User: What surface does this minibinder cover on its target, the Mut7-C RNAse domain-containing protein from Candidatus Micrarchaeota?
Target: MFVADAMLKKLARWLRLLGVEVLYPPSIDDDDIIEFTKKSNKILLTMDSELCRRARKQGRSVFLVPRKSTDEQLALLIKRFKLDVSDAPSRVLCPLCNGTLKEVGKKEVKGKVPAELLQKHDVFWKCSGCKKVFWEGSHWERINRKVERIKEMTR
Starting binder: GSSRPRGLFPGGLANSAEIYRLYEEFFEEAEDADVEEAIRLAKEKLRQVRAIPGYDPDALSIMADQFYDFLEDRGFTLEQLESLEDFMREFLSQ

Co-folded model of the target and the binder:
Amino acid sequence: MFVADAMLKKLARWLRLLGVEVLYPPSIDDDDIIEFTKKSNKILLTMDSELCRRARKQGRSVFLVPRKSTDEQLALLIKRFKLDVSDAPSRVLCPLCNGTLKEVGKKEVKGKVPAELLQKHDVFWKCSGCKKVFWEGSHWERINRKVERIKEMTR
Amino acid sequence: GSSRPRGLFPGGLANSAEIYRLYEEFFEEAEDADVEEAIRLAKEKLRQVRAIPGYDPDALSIMADQFYDFLEDRGFTLEQLESLEDFMREFLSQ
């Protein structure tokens, strides 16, 4: 389980889509994120070497994420922390809140989503935590290829 | 394999037909664009979303991430995408 700093929002969302819980407190300064990491007893992910050094000095678990492609960052984290992504993309967490996403049909979301989306999509995703509704991804084959590529990189 | 890809990953938030149209337009228009045009299109669509009265900031943020992911998958380098990354950081913090 991780805490991601403000610079890593996209990485945090990808980890959630791979079924990995990530806390992302975006309105927080360096001292507050170190304290938040302490209270949550999680691993701080950051690209900021000074924040990493300060967190380590205070005895916090921290990992300095290299400035590389999203694929490389994900593969590195999966290998380094032995993350179980074998069920991806079958089980995903909400990119906004770590809640469970459930596939739902058109009838379940009628009255809650715009009529144009109901006309174009039969399947939606609903978060059990924040209750937000997503449409079925328009480029999900590209996402699936990315997930399979990451799995191959981490064997 | 027996496994086939499914639409298991969510797209954008299903709260606005206008946001949905701008989202789809980006992928259609950027498919064959060079890096300068693709960055311009991404910035343009994101600005248009924020101009929609009552837009959902979460929808805008997810859209921005997915636009960047698409361009990264096109094979553009981190250096080529630096101005877009800088734009998104400043733009989404407002």
């Amino acid at each position: 389980m991780f805490v991601a700093d403000a610079m890593l929002k996209k990485l945090a969302r990808w980890l959630r889509l791979l079924g990995v819980e990530v806390l992302y407190p975006p309105s927080i300064d360096d001292d507050d994120i170190i304290e938040f990491t302490k209270k949550s007893n999680k691993i701080l992910l950051t690209m900021d070497s000074e924040l990493c050094r300060r967190a380590r000095k205070q005895g916090r678990s921290v990992f300095l994420v290299p400035r590389k492609s999203t694929d490389e960052q994900l593969a590195l984290l999966i290998k380094r922390f032995k993350l179980d992504v074998s069920d991806a993309p079958s089980r995903v967490l909400c990119p906004l809140c770590n809640g469970t996403l459930k596939e739902v049909g058109k009838k379940e979301v009628k009255g809650k989503v715009p009529a144009e989306l109901l006309q174009k999509h039969d399947v939606f995703w609903k978060c059990s935590g924040c209750k937000k509704v997503f449409w079925e991804g328009s480029h999900w084959e590209r996402i699936n290829r990315k997930v399979e590529r990451i799995k191959e990189m981490t064997r | 394999g027996s496994s086939r890809p499914r639409g298991l990953f969510p797209g954008g938030l299903a709260n606005s037909a206008e946001i949905y149209r701008l989202y789809e337009e980006f992928f259609e228009e950027a498919e064959d664009a060079d890096v300068e045009e693709a960055i311009r299109l991404a910035k343009e669509k994101l600005r248009q979303v924020r101009a929609i009265p009552g837009y959902d900031p979460d929808a805008l943020s997810i859209m921005a991430d997915q636009f960047y992911d698409f361009l990264e998958d096109r094979g553009f380098t981190l250096e080529q995408l630096e101005s877009l990354e800088d734009f998104m950081r400043e733009f989404l913090s407002q």

Reply: It spans the target's strand from Lys132 to Glu136, hydrophobic residues including Leu17, Val92 and Leu96, and a basic stretch with Lys10, Arg13 and Lys146. All structures and outcomes here are computed predictions, untested by experiment.

User: Following p.Asp69Glu in the binder, how does binding compare?

Reply: It is predicted to be comparable. The longer acid keeps target Lys10 and Trp14 and adds Lys146 and Thr70, without evident benefit. The starting binder remains the working design.

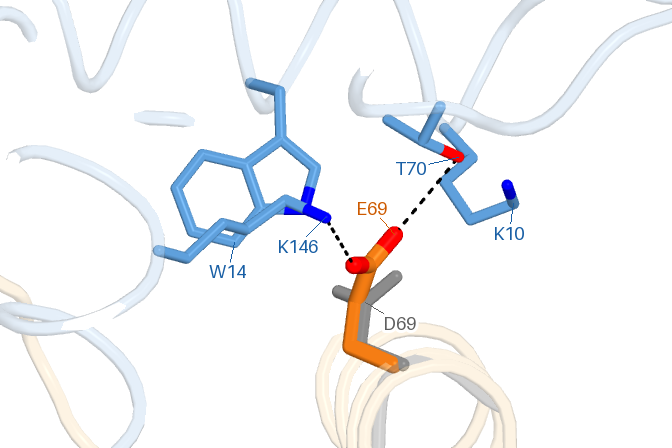
Binder p.Asp69Glu near target Lys10, Trp14, Thr70 and Lys146, with the old side chain gray, the new orange and target residues blue. Here and below, any dashes link polar atoms that lie close in one sampled model; some don't hold up in repeat predictions, and the text doesn't count them.

User: If we introduce p.Asn15Gln/p.Tyr23His/p.Phe27Tyr, should we expect improvement?

Reply: No, expect no meaningful change, so the working design stands. Binder position 15 still only grazes the target. His23 keeps target Trp135 but loses tyrosine's hydrogen bond to His139, against which either ring at 27 rests.

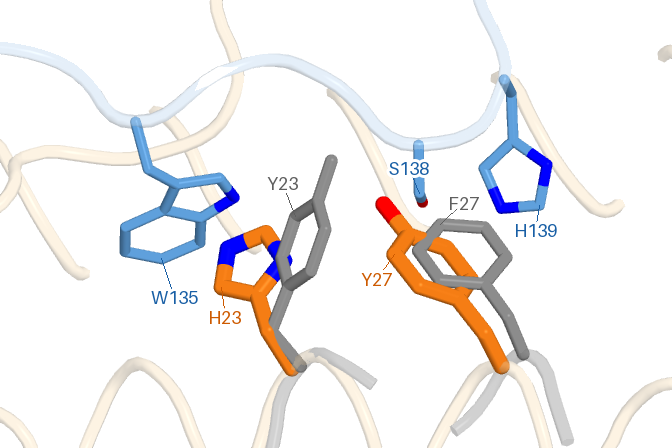
Binder p.Tyr23His/p.Phe27Tyr beside target Trp135, Ser138 and His139.

User: Will the target be bound less tightly after p.Arg6Phe/p.Gly7His/p.Asp69Ser?

Reply: No, about equally tightly in the model, and none is kept. Binder positions 6 and 7, previously marginal, now meet target Pro89 and Gly137. Ser69 gives up the salt bridge to target Lys10, so gains and losses may cancel.

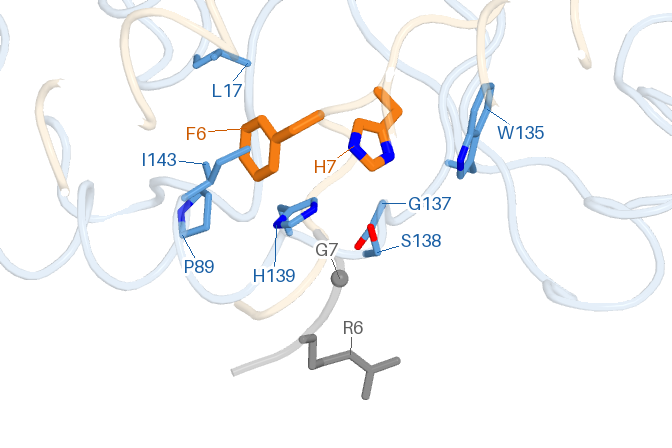
Binder p.Arg6Phe/p.Gly7His near target Pro89 and Gly137, with the old binder laid onto the new pose.

User: How does p.Leu8Ile compare with the working design?

Reply: Predicted binding is similar, so leucine stays. On the binder's strand, isoleucine turns a glancing contact into packing against target Trp125 and Glu136, while binder Pro5 loses target Asn144.

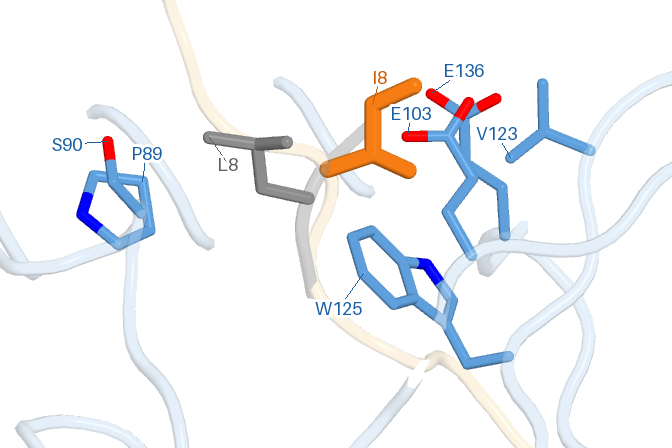
Binder p.Leu8Ile beside target Trp125 and Glu136.

User: Should p.Gly11Phe/p.Ala17Lys/p.Gln66Trp improve the binder?

Reply: No real change is expected, and the set is dropped. Binder Phe11 trades a backbone hydrogen bond with target Trp135 for contact with Phe134. Binder Lys17 lies against target Glu116, as alanine does. Trp66 adds packing with target Trp14, Leu17 and His139, but hydrogen bonds elsewhere disappear, perhaps offsetting it.

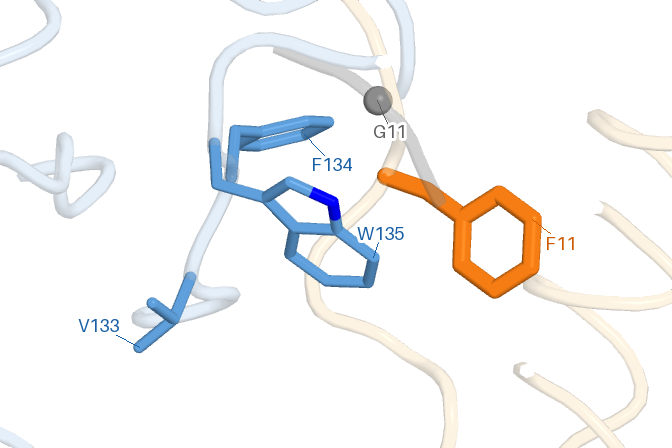
Binder p.Gly11Phe by target Val133, Phe134 and Trp135, with the old binder laid onto the new pose.

User: Does p.Leu78Asp loosen the hold?

Reply: No, the modelled hold is about equal. Leucine, in the binder's last helix, leans on target Arg67 and Lys68; aspartate forms no salt bridge with either. That packing seems dispensable, though Leu78 stays.

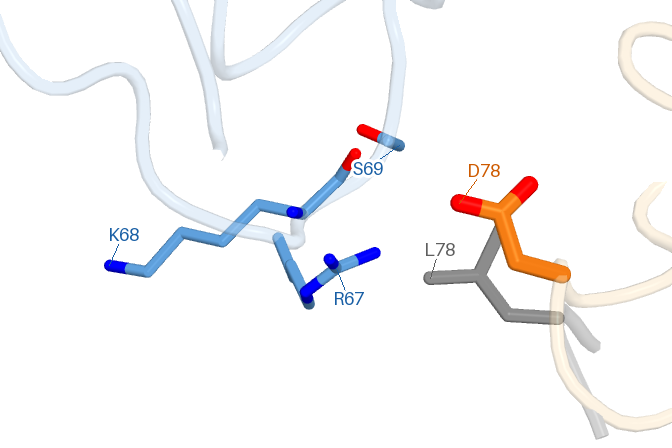
Binder p.Leu78Asp near target Arg67, Lys68 and Ser69.

User: Following p.Leu13Ala/p.Ile62Met/p.Glu72Met, how does the binder compare?

Reply: It is predicted to bind far worse, so all are discarded. Binder Ala13 loses leucine's contacts with target Leu96, Lys132 and Phe134. Met62 keeps Leu96 and Phe134, exchanging target Arg13 for Pro95. Met72 forfeits the salt bridge to target Lys10 and hydrogen bonds to Thr70. The blame cannot be assigned to one substitution.

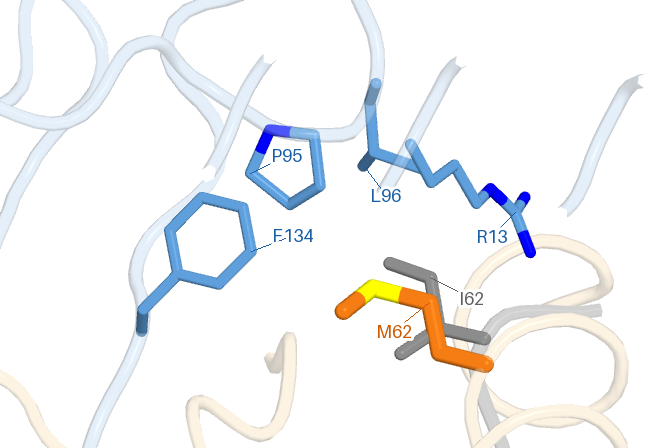
Binder p.Ile62Met among target Arg13, Pro95, Leu96 and Phe134.

User: Should we expect a gain from p.Tyr23Val?

Reply: No, expect much the same binding. Valine loses tyrosine's contacts with target Trp135 and His139, suggesting this helix position contributes little. The working design is unchanged.

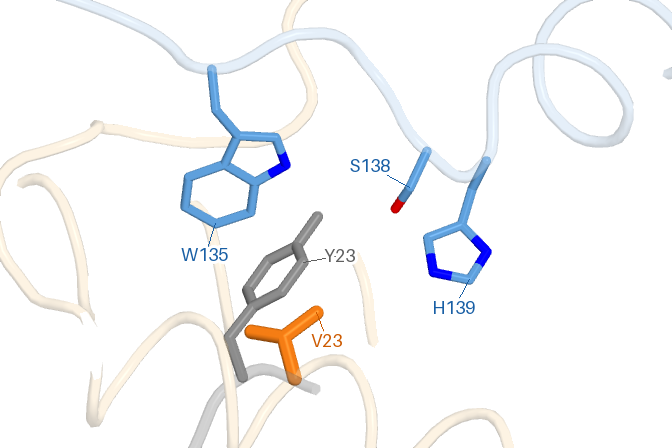
Binder p.Tyr23Val near target Trp135, Ser138 and His139.

User: Is the target held less tightly after p.Asp73Glu?

Reply: No, predicted affinity holds steady. Aspartate pairs with target Lys146 and Arg149, glutamate only with Arg149, which apparently suffices. Asp73 stays.

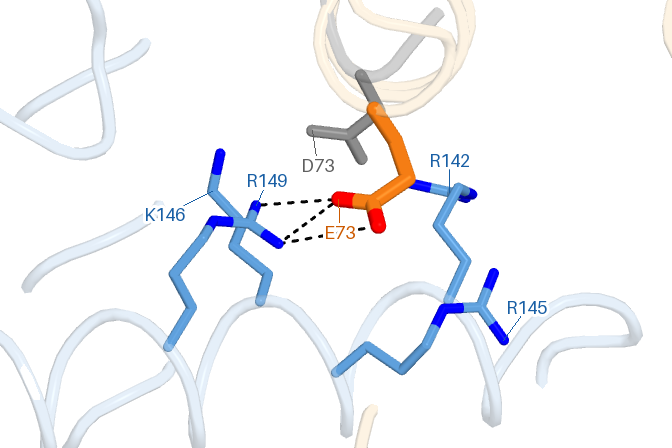
Binder p.Asp73Glu facing target Lys146 and Arg149.

User: How does binding compare following p.Arg6Phe/p.Leu13Ser/p.Ser61Asp?

Reply: It is predicted to be better, and all three enter the working design. The pose shifts. Replacing a largely idle arginine, binder Phe6 settles among target Leu17, Ala88, Pro89, Val92 and Val147, a hydrophobic patch suited to a ring. Binder Ser13 trades leucine's packing for a backbone hydrogen bond with target Lys112. Asp61 turns hydrogen bonding with target Arg13 into a salt bridge. Phe6 brings no net gain in its earlier combination, so it cannot take sole credit.

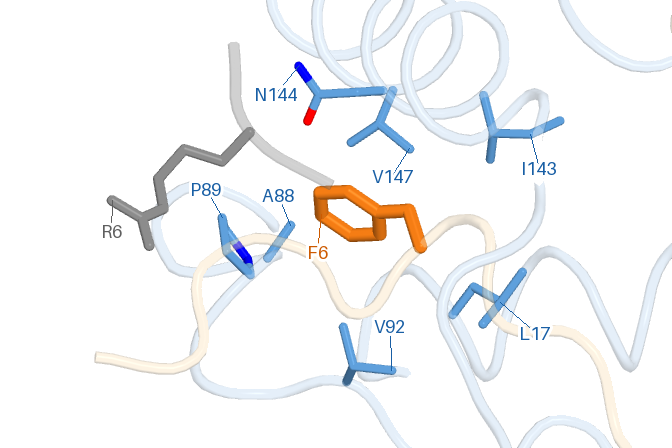
Binder p.Arg6Phe among target Leu17, Ala88, Pro89, Val92 and Val147, with the old binder laid onto the new pose.

User: If we now introduce p.Ile62Glu, should the binder improve?

Reply: No, expect a steep decline, so isoleucine stays. Glutamate abandons target Pro95 and Leu96 to pair with Arg13, while binder Asp61 loses that same partner. Hydrophobic packing is probably sacrificed for a salt bridge that merely changes hands.

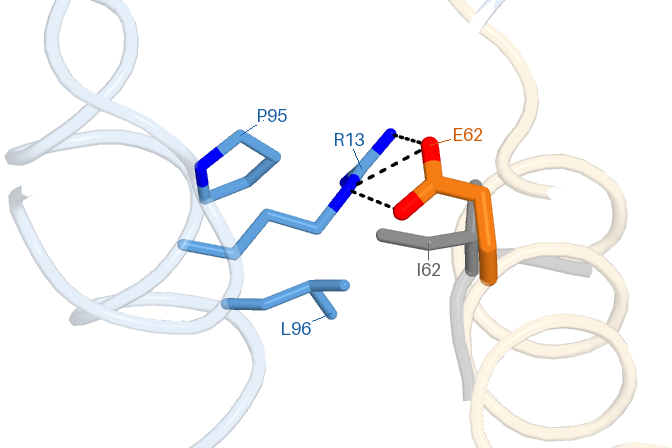
Binder p.Ile62Glu near target Arg13, Pro95 and Leu96.

User: Will binding be weaker after p.Ser16Thr/p.Glu72Gln/p.Leu78Gly?

Reply: Yes, far weaker by prediction, and the set is rejected. Binder Thr16 keeps target Pro114 and adds Trp135, but Gln72 loses target Ser69 and Thr70, and Gly78 loses Arg67 and Lys68. Binder Phe6 also slips from much of its patch. Since an earlier step tolerates losing Leu78, position 72 is a plausible, unproven cause.

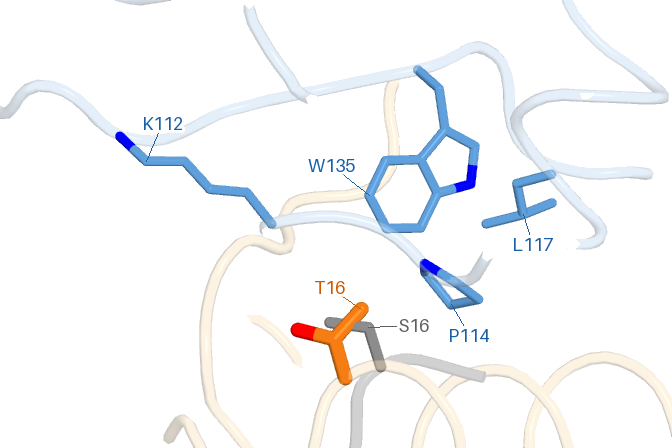
Binder p.Ser16Thr beside target Pro114 and Trp135.

User: How does p.Gln66Arg compare with the working design?

Reply: It binds better in the prediction and is carried forward. Arginine keeps target Ile143, gives up a hydrogen bond with Arg142 and lies against Trp14, whose ring suits a flat cationic group. Binder Asp69 also moves from target Arg142 and the like-charged Asp71 to Lys10 and Trp14, and binder Glu72 pairs with target Lys146. This rearrangement may matter, since tryptophan at 66 also reaches Trp14 without its set improving.

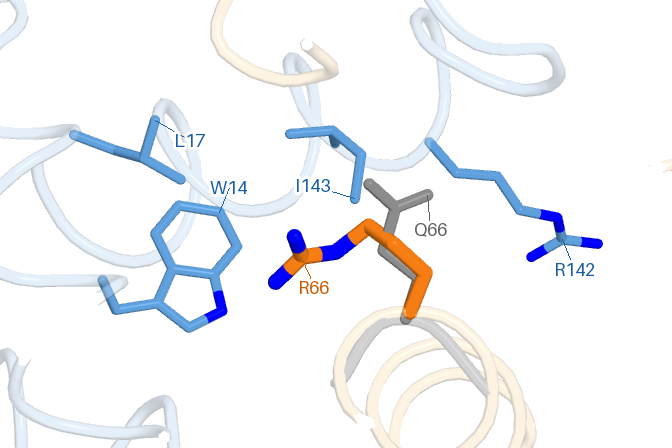
Binder p.Gln66Arg among target Trp14, Leu17, Arg142 and Ile143.

User: Should we expect p.Ala14Thr to help?

Reply: No, expect little difference. Either residue in this binder loop only brushes target Pro114, so alanine remains.

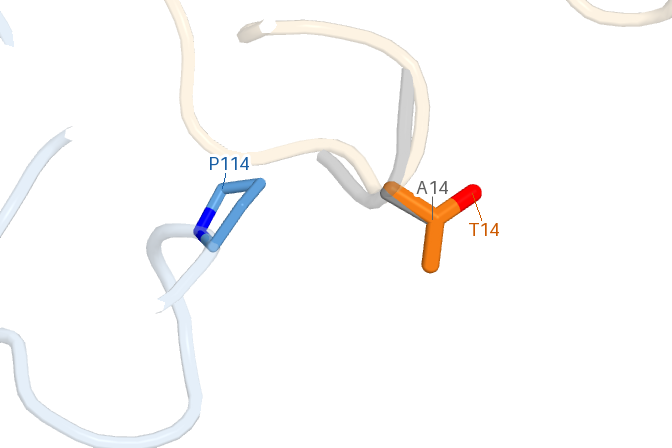
Binder p.Ala14Thr near target Pro114.

User: Will the target be bound less tightly after p.Ala17Lys/p.Glu72Lys/p.Arg89Ile?

Reply: Yes, much less tightly in the model, so none is adopted. Binder Lys17 gains a salt bridge with target Glu116 but loses Leu117, and Ile89 removes a like charge near target Arg67. Lys72 loses the bonds to target Thr70 and Lys146. Reversing the charge beside basic residues is the likeliest cause, though it is not isolated.

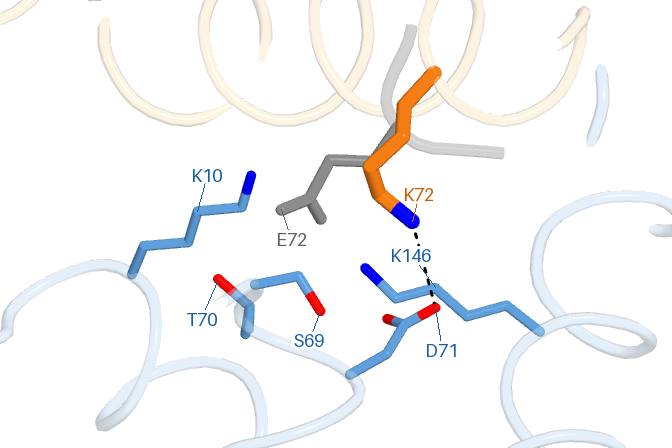
Binder p.Glu72Lys near target Lys10, Ser69, Thr70 and Lys146.

User: Which design is best overall?

Reply: The one carrying p.Arg6Phe/p.Leu13Ser/p.Ser61Asp/p.Gln66Arg, predicted to bind far better than the start, with a confidently modelled interface.
Final binder: GSSRPFGLFPGGSANSAEIYRLYEEFFEEAEDADVEEAIRLAKEKLRQVRAIPGYDPDALDIMADRFYDFLEDRGFTLEQLESLEDFMREFLSQ

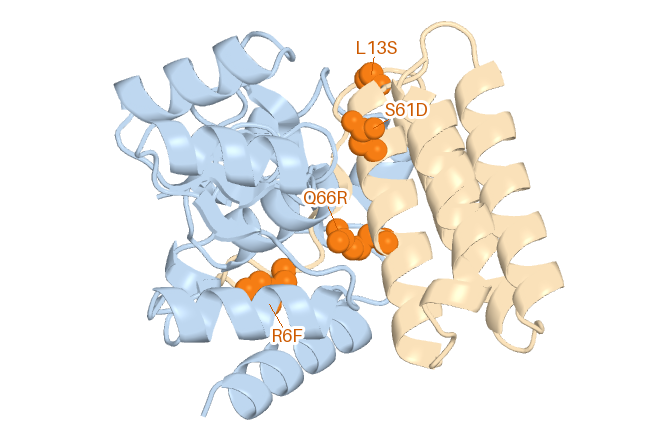
The final complex, with the target pale blue, the binder pale orange and side chains that differ from the start as orange spheres.

User: What does this target want from a binder?

Reply: The predictions favor hydrophobic anchors among acidic side chains, alongside backbone pairing with target Val133, Trp135 and Gly137. Binder Ile62 against target Leu96 and Arg66 against target Trp14 have the most direct support. Phe6 in the patch around target Val92, Ser13 beside target Lys112 and Asp61 facing target Arg13 are favored as a set.

Acids at binder positions 65, 69, 72 and 73 complement the target's basic stretch, with 69 and 73 accepting either length. Binder positions 8, 14, 23 and 78 tolerate the single substitutions tried.

The predictions argue against an acid at 62 and against replacing Glu72, whose every replacement accompanies a large decline, though always with other substitutions.